# Editing a nanobody against ribonuclease P protein component 2

The target is ribonuclease P protein component 2 from Candidatus Micrarchaeota.

Target sequence: MIPTMREKRRYIHFKLECNRRLSETEAKDELYNAILSFLGELGFSKANPRLVEFNDNSGILMCCNPEVQRVKAALALVDKIKGENGCIRVLKVSGMIGKLQ

Starting nanobody, numbered sequentially along the chain: QVQLVESGGGLVQAGGSLRLSCAASGSILSINVMGWYRQAPGKQRELVAAIDTDGDIKYADSVKGRFTISRDNAKNTVYLQMNSLKPGDTAVYYCNLIDIGDDGVVQYWGQGTQVTVSS

Modelled complex:
Amino acid sequence: MIPTMREKRRYIHFKLECNRRLSETEAKDELYNAILSFLGELGFSKANPRLVEFNDNSGILMCCNPEVQRVKAALALVDKIKGENGCIRVLKVSGMIGKLQ
Amino acid sequence: QVQLVESGGGLVQAGGSLRLSCAASGSILSINVMGWYRQAPGKQRELVAAIDTDGDIKYADSVKGRFTISRDNAKNTVYLQMNSLKPGDTAVYYCNLIDIGDDGVVQYWGQGTQVTVSS
């Protein structure tokens, strides 16, 4: 029996702190680029990040459990959002999406 | 509970080099990011370079090719070799440590060290 991907996933609740409201597409681009630029292509592939929920500059990012700490590091290092000063605050992490609500 | 001690700042002529060091002590998690930020008068603090315990590195575009970050994980010490310094590199340089916990992250900051590059 092969384990499901759900057993290997973590859900990161985050907030974008910047001067503007981003669309879901803009937020996805910022998050994925931050992770790619820090972890590289191999690290990005291992983390397999996916934006699951986004509203009002807050959201939930899913990634593979073994890479969650490196993903949090990549997010914590962000100091520009859409070219303007901003940051990404990691609020909490859960093994199940419902625990973040 | 984490203390960061910077050293290596000072005055240098343009084209010169400096090496910054920062040692972290206290209750530090095994997974962390150490790095350097800088702040010039009237400007917001900006990331210069960062390195995590796995060796992932990020540089600001303005310093790529001139600055090199490295770390000694056993000593929780980060180094910044700054070559080909320019007057625009003049700033207070702050050591930063980001402890990566099970839930969120905690950031710690040093008191800063002045780097002045004269023309």
């Amino acid at each position: 029996m092969i384990p499901t991907m759900r057993e290997k996933r973590r859900y990161i609740h985050f907030k974008l702190e910047c001067n503007r409201r981003l669309s879901e597409t803009e937020a996805k681009d910022e998050l994925y680029n931050a992770i790619l630029s820090f972890l590289g292509e191999l690290g990005f592939s291992k983390a397999n990040p996916r934006l699951v929920e986004f509203n009002d500059n807050s959201g939930i990012l899913m990634c593979c459990n073994p890479e969650v700490q490196r993903v949090k590091a990549a997010l914590a290092l962000v100091d520009k959002i859409k070219g303007e000063n901003g940051c990404i605050r990691v609020l909490k992490v859960s093994g199940m999406i419902g625990k973040l609500q | 509970q984490v203390q960061l001690v910077e050293s290596g700042g000072g005055l240098v002529q343009a084209g010169g080099s400096l090496r910054l060091s920062c040692a972290a002590s206290g209750s530090i998690l095994s997974i962390n990011v150490m790095g350097w930020y800088r702040q010039a008068p009237g400007k917001q603090r900006e990331l210069v370079a960062a390195i995590d315990t796995d060796g992932d590195i990020k540089y600001a575009d303005s310093v790529k090719g001139r600055f090199t970050i490295s770390r000694d994980n056993a000593k929780n010490t980060v180094y910044l070799q700054m070559n080909s310094l320019k007057p625009g590199d003049t700033a207070v340089y702050y050591c930063n440590l980001i402890d990566i916990g099970d839930d969120g992250v905690v950031q710690y900051w040093g008191q800063g060290t002045q780097v002045t590059v004269s023309s």

None of these binders has been made or tested, so every structure and binding effect is a prediction.

## CDR2 and its neighbouring loops

In the starting nanobody, our initial reference, K58 rests on target F38. In CDR3, the G101 backbone hydrogen-bonds to target Q69 and K72, while G104 grazes K72 and V90. Do K58->N, G101->Y and G104->T together improve predicted binding?

No, they make it far worse. The variant has no reliable placement on the target. Replacing glycines may restrict the loop's shape, but this trial cannot separate the edits.

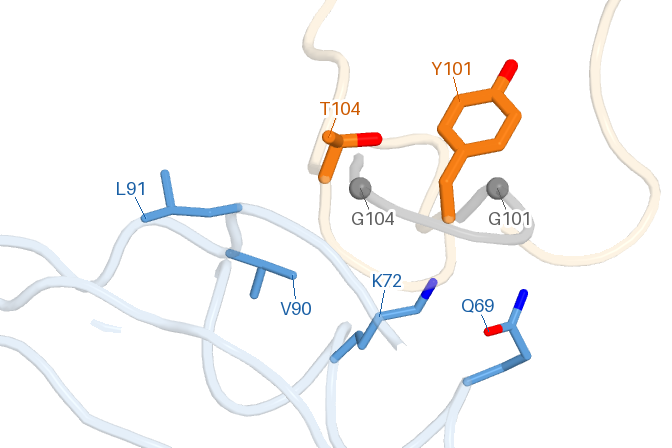
G101->Y and G104->T overlaid on the reference pose near target Q69, K72 and V90, with old side chains gray, new ones orange and target residues blue. Only one of the repeated predictions is pictured each time, with dashes for its possible hydrogen bonds; the text goes by what most predictions agree on, which may be fewer bonds.

If K58->R alone were made, changing the residue against target F38, would the predicted binder be stronger or weaker?

Much weaker, again with no dependable pose. Arginine keeps the positive charge, so its broader, flatter tip may be the problem.

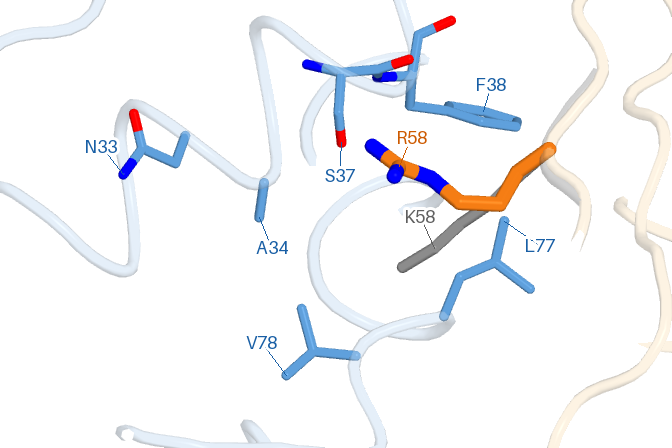
K58->R overlaid on the reference pose near target S37, F38 and L77.

Binder A50 touches target L77. I100 lies against target Q69, K72 and A73, and both it and G101 make backbone hydrogen bonds there. Should the combination of A50->G, I100->V and G101->Q be avoided?

Yes, predicted binding drops, and the pose becomes uncertain. Trimming nonpolar side chains could leave gaps, and glutamine could constrain the loop.

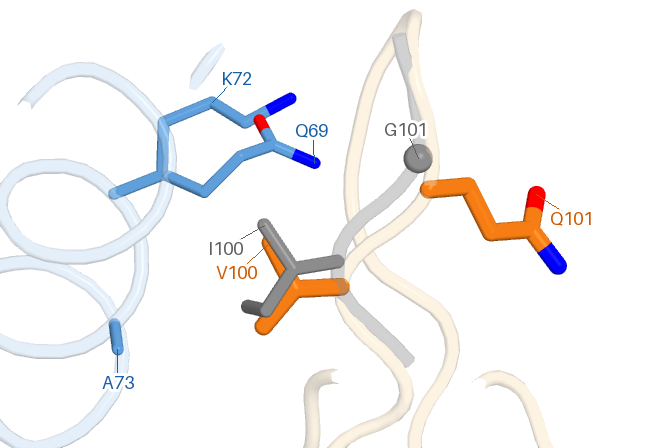
I100->V and G101->Q near target Q69, K72 and A73.

Binder D52, in CDR2, sits against target F38. What is the predicted consequence of D52->Y for target engagement?

Probably stronger engagement, and this becomes the reference. Y52 keeps F38 and reaches target R70 and A73, while binder K58 gains a hydrogen bond to target S37. The ring plausibly covers surface that the short aspartate left open.

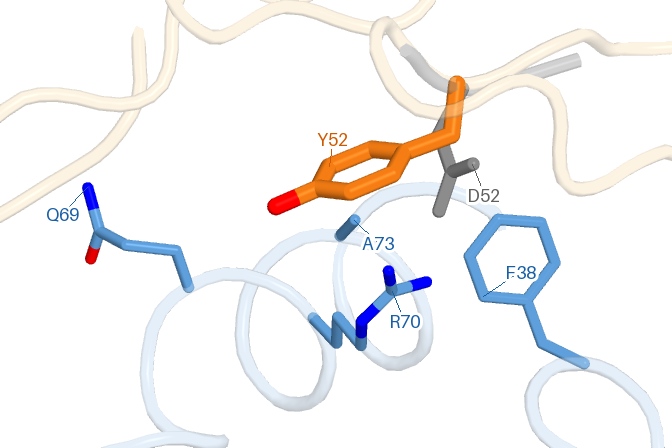
D52->Y among target F38, Q69, R70 and A73.

## CDR1 and the helix around target R70

Binder I31, in CDR1, leans on target Q69. Is the target predicted to be bound less tightly after I31->F?

Yes, much less tightly, with no trustworthy pose. One possibility is that the new ring competes for room with binder Y52.

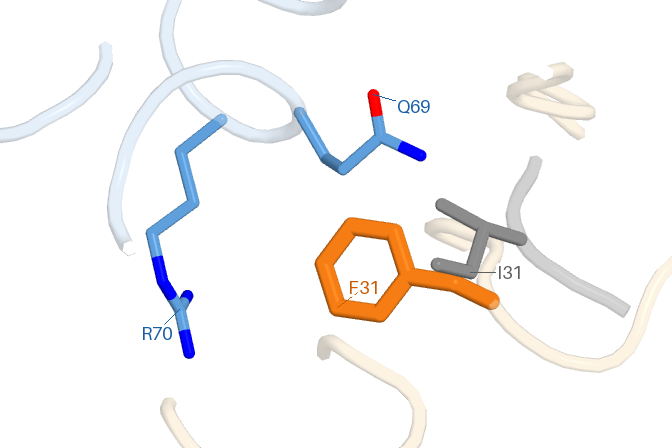
I31->F beside target Q69 and R70.

Besides I31 on target Q69, the binder has I98 on target A76 and L77, and I100 across Q69, K72 and A73. Should I prioritize I31->L with I98->G and I100->L when choosing binders to make?

No, predicted binding falls sharply, and the binder finds no convincing position. Glycine removes a hydrophobic side chain and the leucines reshape others, so several explanations are possible.

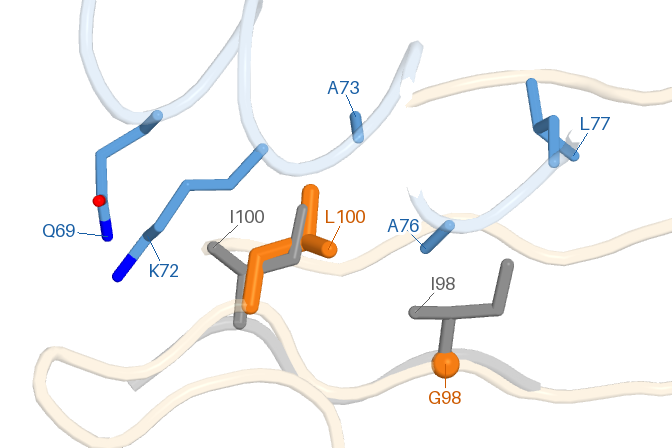
I100->L and I98->G overlaid on the reference pose near target Q69, K72, A73, A76 and L77.

Binder A50 and I98 cover target L77 and A76, while D54 forms a salt bridge with target R70. Do A50->N, D54->G and I98->A improve predicted binding?

No, they make it far worse. N50 still meets L77, but G54 loses the salt bridge and A98 has no consistent contact. Giving up both charge pairing and hydrophobic cover is a likely cause.

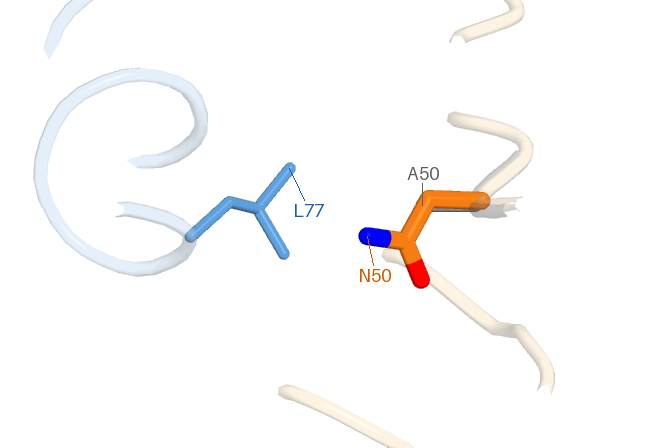
A50->N beside target L77.

If binder D54, paired with target R70, underwent D54->E, would you expect a stronger or weaker binder?

Stronger, in the prediction, and E54 joins the reference. The salt bridge remains and binder D56 returns to target F38, which it left when Y52 arrived, though some contacts elsewhere disappear. The extra methylene may let the acid meet R70 more comfortably.

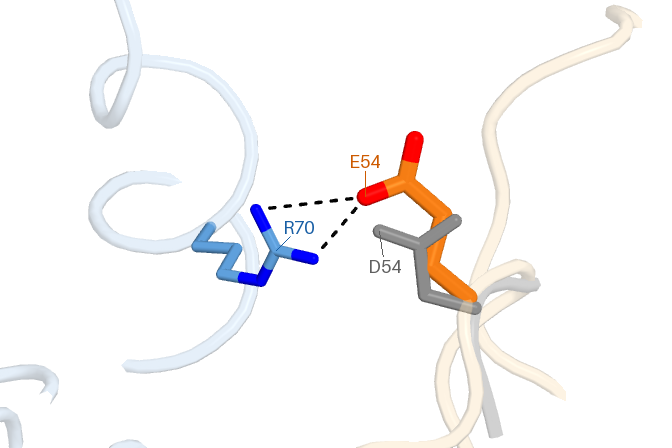
D54->E beside target R70.

## CDR3 and the surrounding contacts

Binder G104 only brushes target K72 and V90. Should G104->D be avoided?

Yes, predicted binding drops. D104 makes little contact with K72, and neighbouring binder D103 loses its backbone hydrogen bond to that lysine. The turn may need glycine's flexibility more than another negative charge.

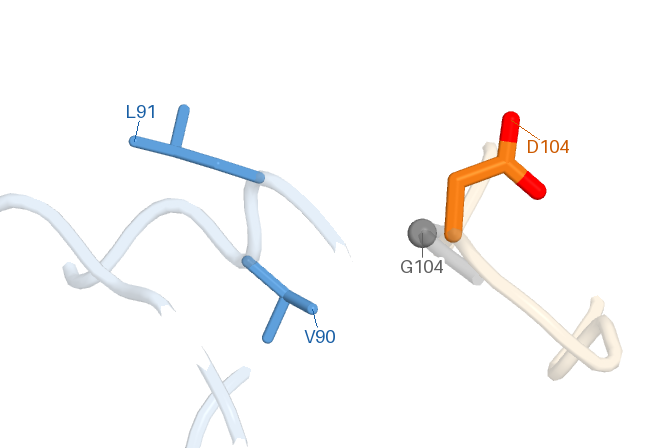
G104->D near target V90 and L91.

Binder I31 touches target Q69, Y52 now spans F38, Q69, R70 and A73, and Q107 skims A76. What do you predict for engagement after I31->F, Y52->N and Q107->H?

Probably no change, so the reference stays. F31 covers target Q69, R70 and A73, N52 keeps only F38, and H107 remains marginal. Binder G101 and D103 lose backbone bonds to target Q69 and K72, respectively. The ring at 31 seems to take over surface vacated at 52, fitting the idea that the two compete.

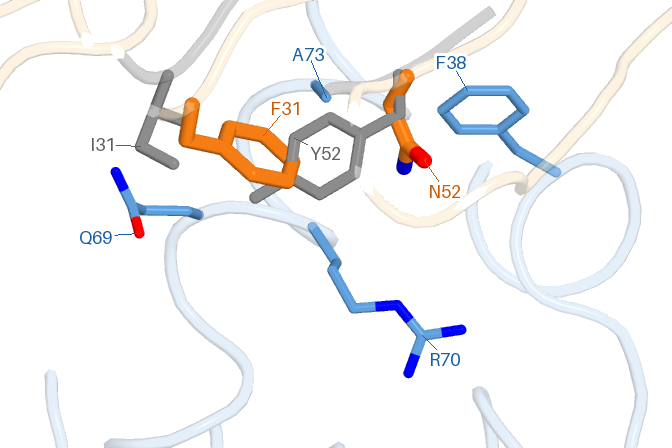
Y52->N and I31->F among target F38, Q69, R70 and A73.

Binder G101 hydrogen-bonds through its backbone to target Q69 and K72. Will modelled binding be less tight after G101->Y alone?

Yes, less tight. Y101 keeps the K72 bond, but both it and binder I100 lose their backbone bonds to Q69. Despite gains elsewhere, the bulky residue appears to disturb how the loop sits.

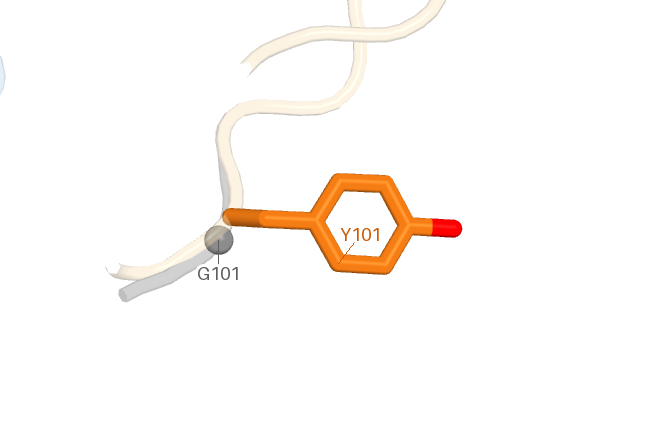
G101->Y, with no target residue close enough to be drawn.

Binder I31 still meets target Q69, and Y52 spans F38, Q69, R70 and A73, while V105 hardly reaches A76 and V90. Should I prioritize I31->F, Y52->N and V105->I together?

Yes, predicted binding rises, and all three enter the reference. F31 again covers target Q69, R70 and A73, and N52 holds F38. I105 settles against target K72, A76 and V90, although binder G101 loses its Q69 bond. Added hydrophobic contact at 105 is a plausible reason, but the earlier neutral combination also differed at 107, so the credit is not isolated.

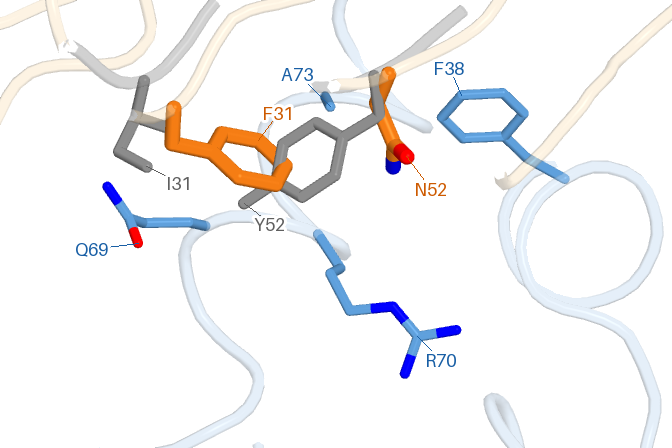
Y52->N and I31->F near target F38, Q69, R70 and A73.

Binder D99 has no lasting contact with the target. Does D99->N improve predicted binding?

No, it makes it worse. N99 stays out of contact too, yet binder F31 comes away from target Q69, R70 and A73, while the framework gains contacts. The aspartate may help arrange the loops, though the contacts do not show how.

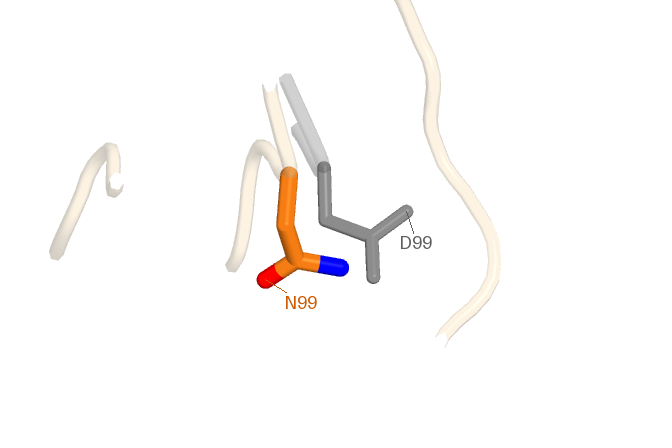
D99->N, with no target residue close enough to be drawn.

## The patch at target F38 and R70

Binder N52, D56 and K58 all touch target F38, and D56 also forms a salt bridge with R70. With N52->T, D56->E and K58->T, is the predicted binder stronger or weaker?

Weaker. All three replacements still touch F38, and E56 keeps the salt bridge. However, binder F31, E54 and I105 lose close contact with target A73, R70 and K72, respectively, suggesting a shifted fit.

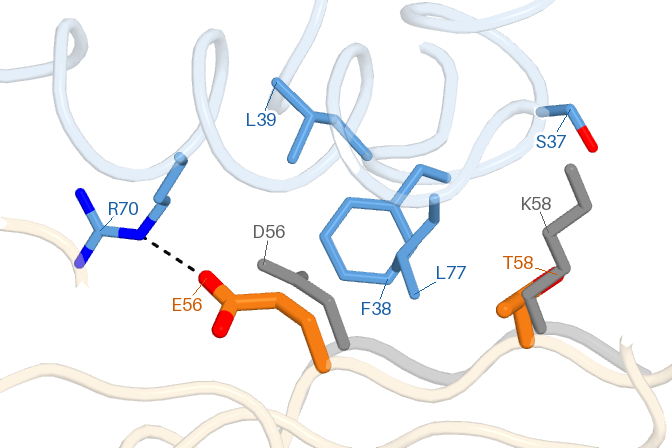
D56->E and K58->T near target S37, F38 and R70.

Binder F31 covers target Q69, R70 and A73, N52 meets F38, and D56 engages both F38 and R70. Should the set F31->P, N52->L and D56->G be avoided?

Yes, predicted binding drops steeply. L52 adds contact with R70, but P31 retains only Q69, and G56 loses the salt bridge and most contact with F38. The leucine probably cannot make up for a missing ring and acid.

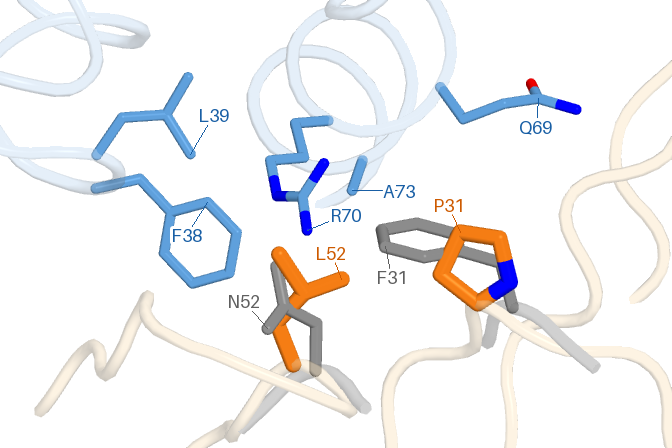
N52->L and F31->P near target F38, Q69, R70 and A73.

## The surface around target K72 and A76

Binder I100 nestles against target Q69, K72 and A73, with a backbone bond to Q69. How is I100->L predicted to affect engagement?

It probably weakens it. L100 keeps the hydrogen bond but no longer lies against Q69, and binder I105 loses K72. Leucine has the same size with a different branch point, so shape seems to matter here.

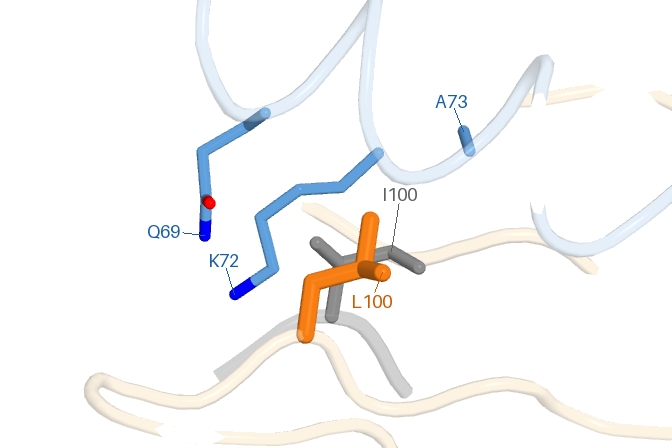
I100->L beside target Q69, K72 and A73.

Binder N52 touches target F38, I98 touches A76, and the G101 backbone bonds to K72. Would you expect looser binding after N52->F, I98->V and G101->P?

Yes, far looser in the prediction. F52 spreads over target F38, Q69, R70 and A73, while binder F31 loses R70 and A73, again suggesting competing rings. P101 keeps its bond, but V98 scarcely reaches A76, which may add to the cost.

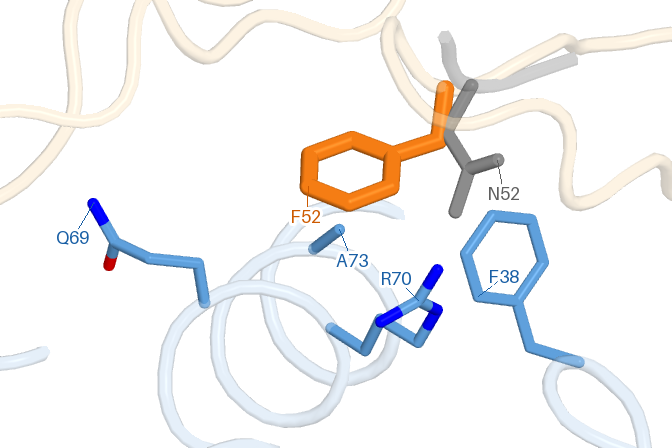
N52->F among target F38, Q69, R70 and A73.

Binder N52 meets target F38, E54 lies along R70 in a salt bridge, and I105 contacts K72, A76 and V90. Should I prioritize N52->L, E54->D and I105->V?

No, predicted binding falls a long way. L52 touches F38 and R70, D54 keeps the salt bridge without the close packing, and V105 only grazes its partners. Shorter reach at 54 and 105 would fit earlier trials, though leucine may contribute too.

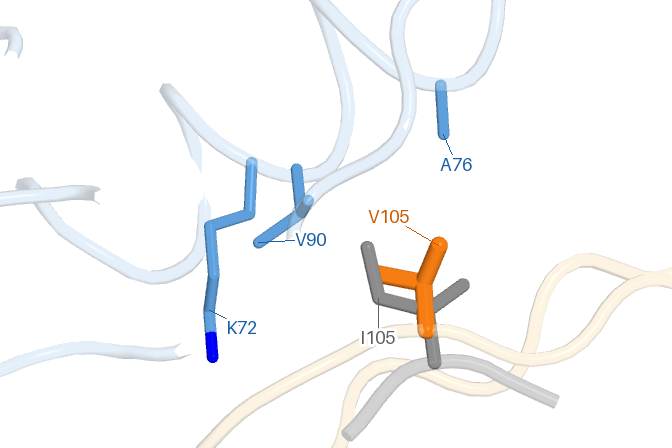
I105->V near target K72, A76 and V90.

Binder D102 now makes only glancing contact with target K72. Does D102->K improve predicted binding?

No, it is roughly neutral, and the reference stays. K102 is just as peripheral. Tolerance of a charge reversal suggests that this side chain mostly faces solvent.

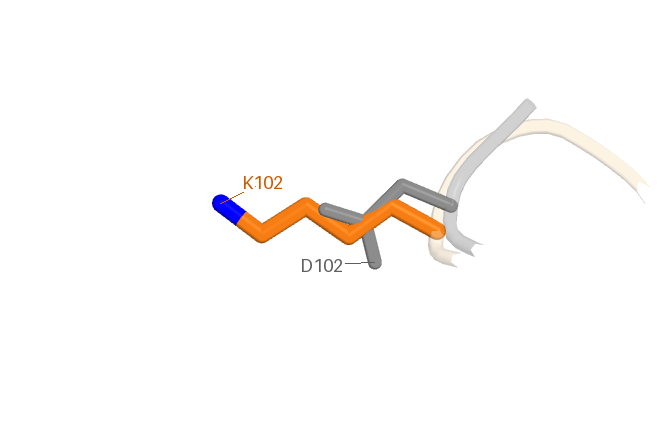
D102->K, with no target residue close enough to be drawn.

## What this target wants from a binder

The best design carries I31->F, D52->N, D54->E and V105->I. Its predicted binding is far better than the starting nanobody's, with a confidently modelled interface.

Final sequence: QVQLVESGGGLVQAGGSLRLSCAASGSILSFNVMGWYRQAPGKQRELVAAINTEGDIKYADSVKGRFTISRDNAKNTVYLQMNSLKPGDTAVYYCNLIDIGDDGIVQYWGQGTQVTVSS

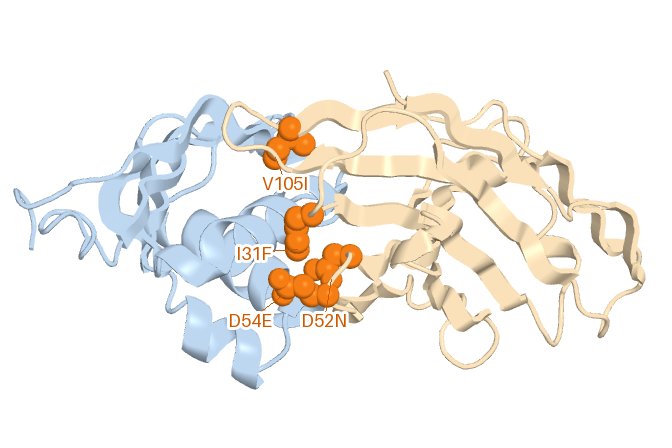
The final complex, with the target pale blue, the binder pale orange and side chains that differ from the start as orange spheres.

The predictions favor one aromatic ring over target R70 and A73, supplied here by binder F31 alongside a small N52. They favor acids at binder 54 and 56 facing target R70, with glutamate at 54, and keeping K58 against target F38.

Nonpolar binder residues carry the rest: V33 on target A73 and L77, A50 on L77, I98 on A76, I100 on Q69, K72 and A73, and I105 on K72, A76 and V90. In CDR3, the predictions also favor keeping G101, G104 and D99, apparently to support the loop's shape and backbone bonds, while position 102 tolerates either aspartate or lysine.

They disfavor rings at both 31 and 52, arginine at 58 and leucine at 100. Shrinking I98 or removing an acid that faces target R70 also looks risky, although those edits appear only in combinations.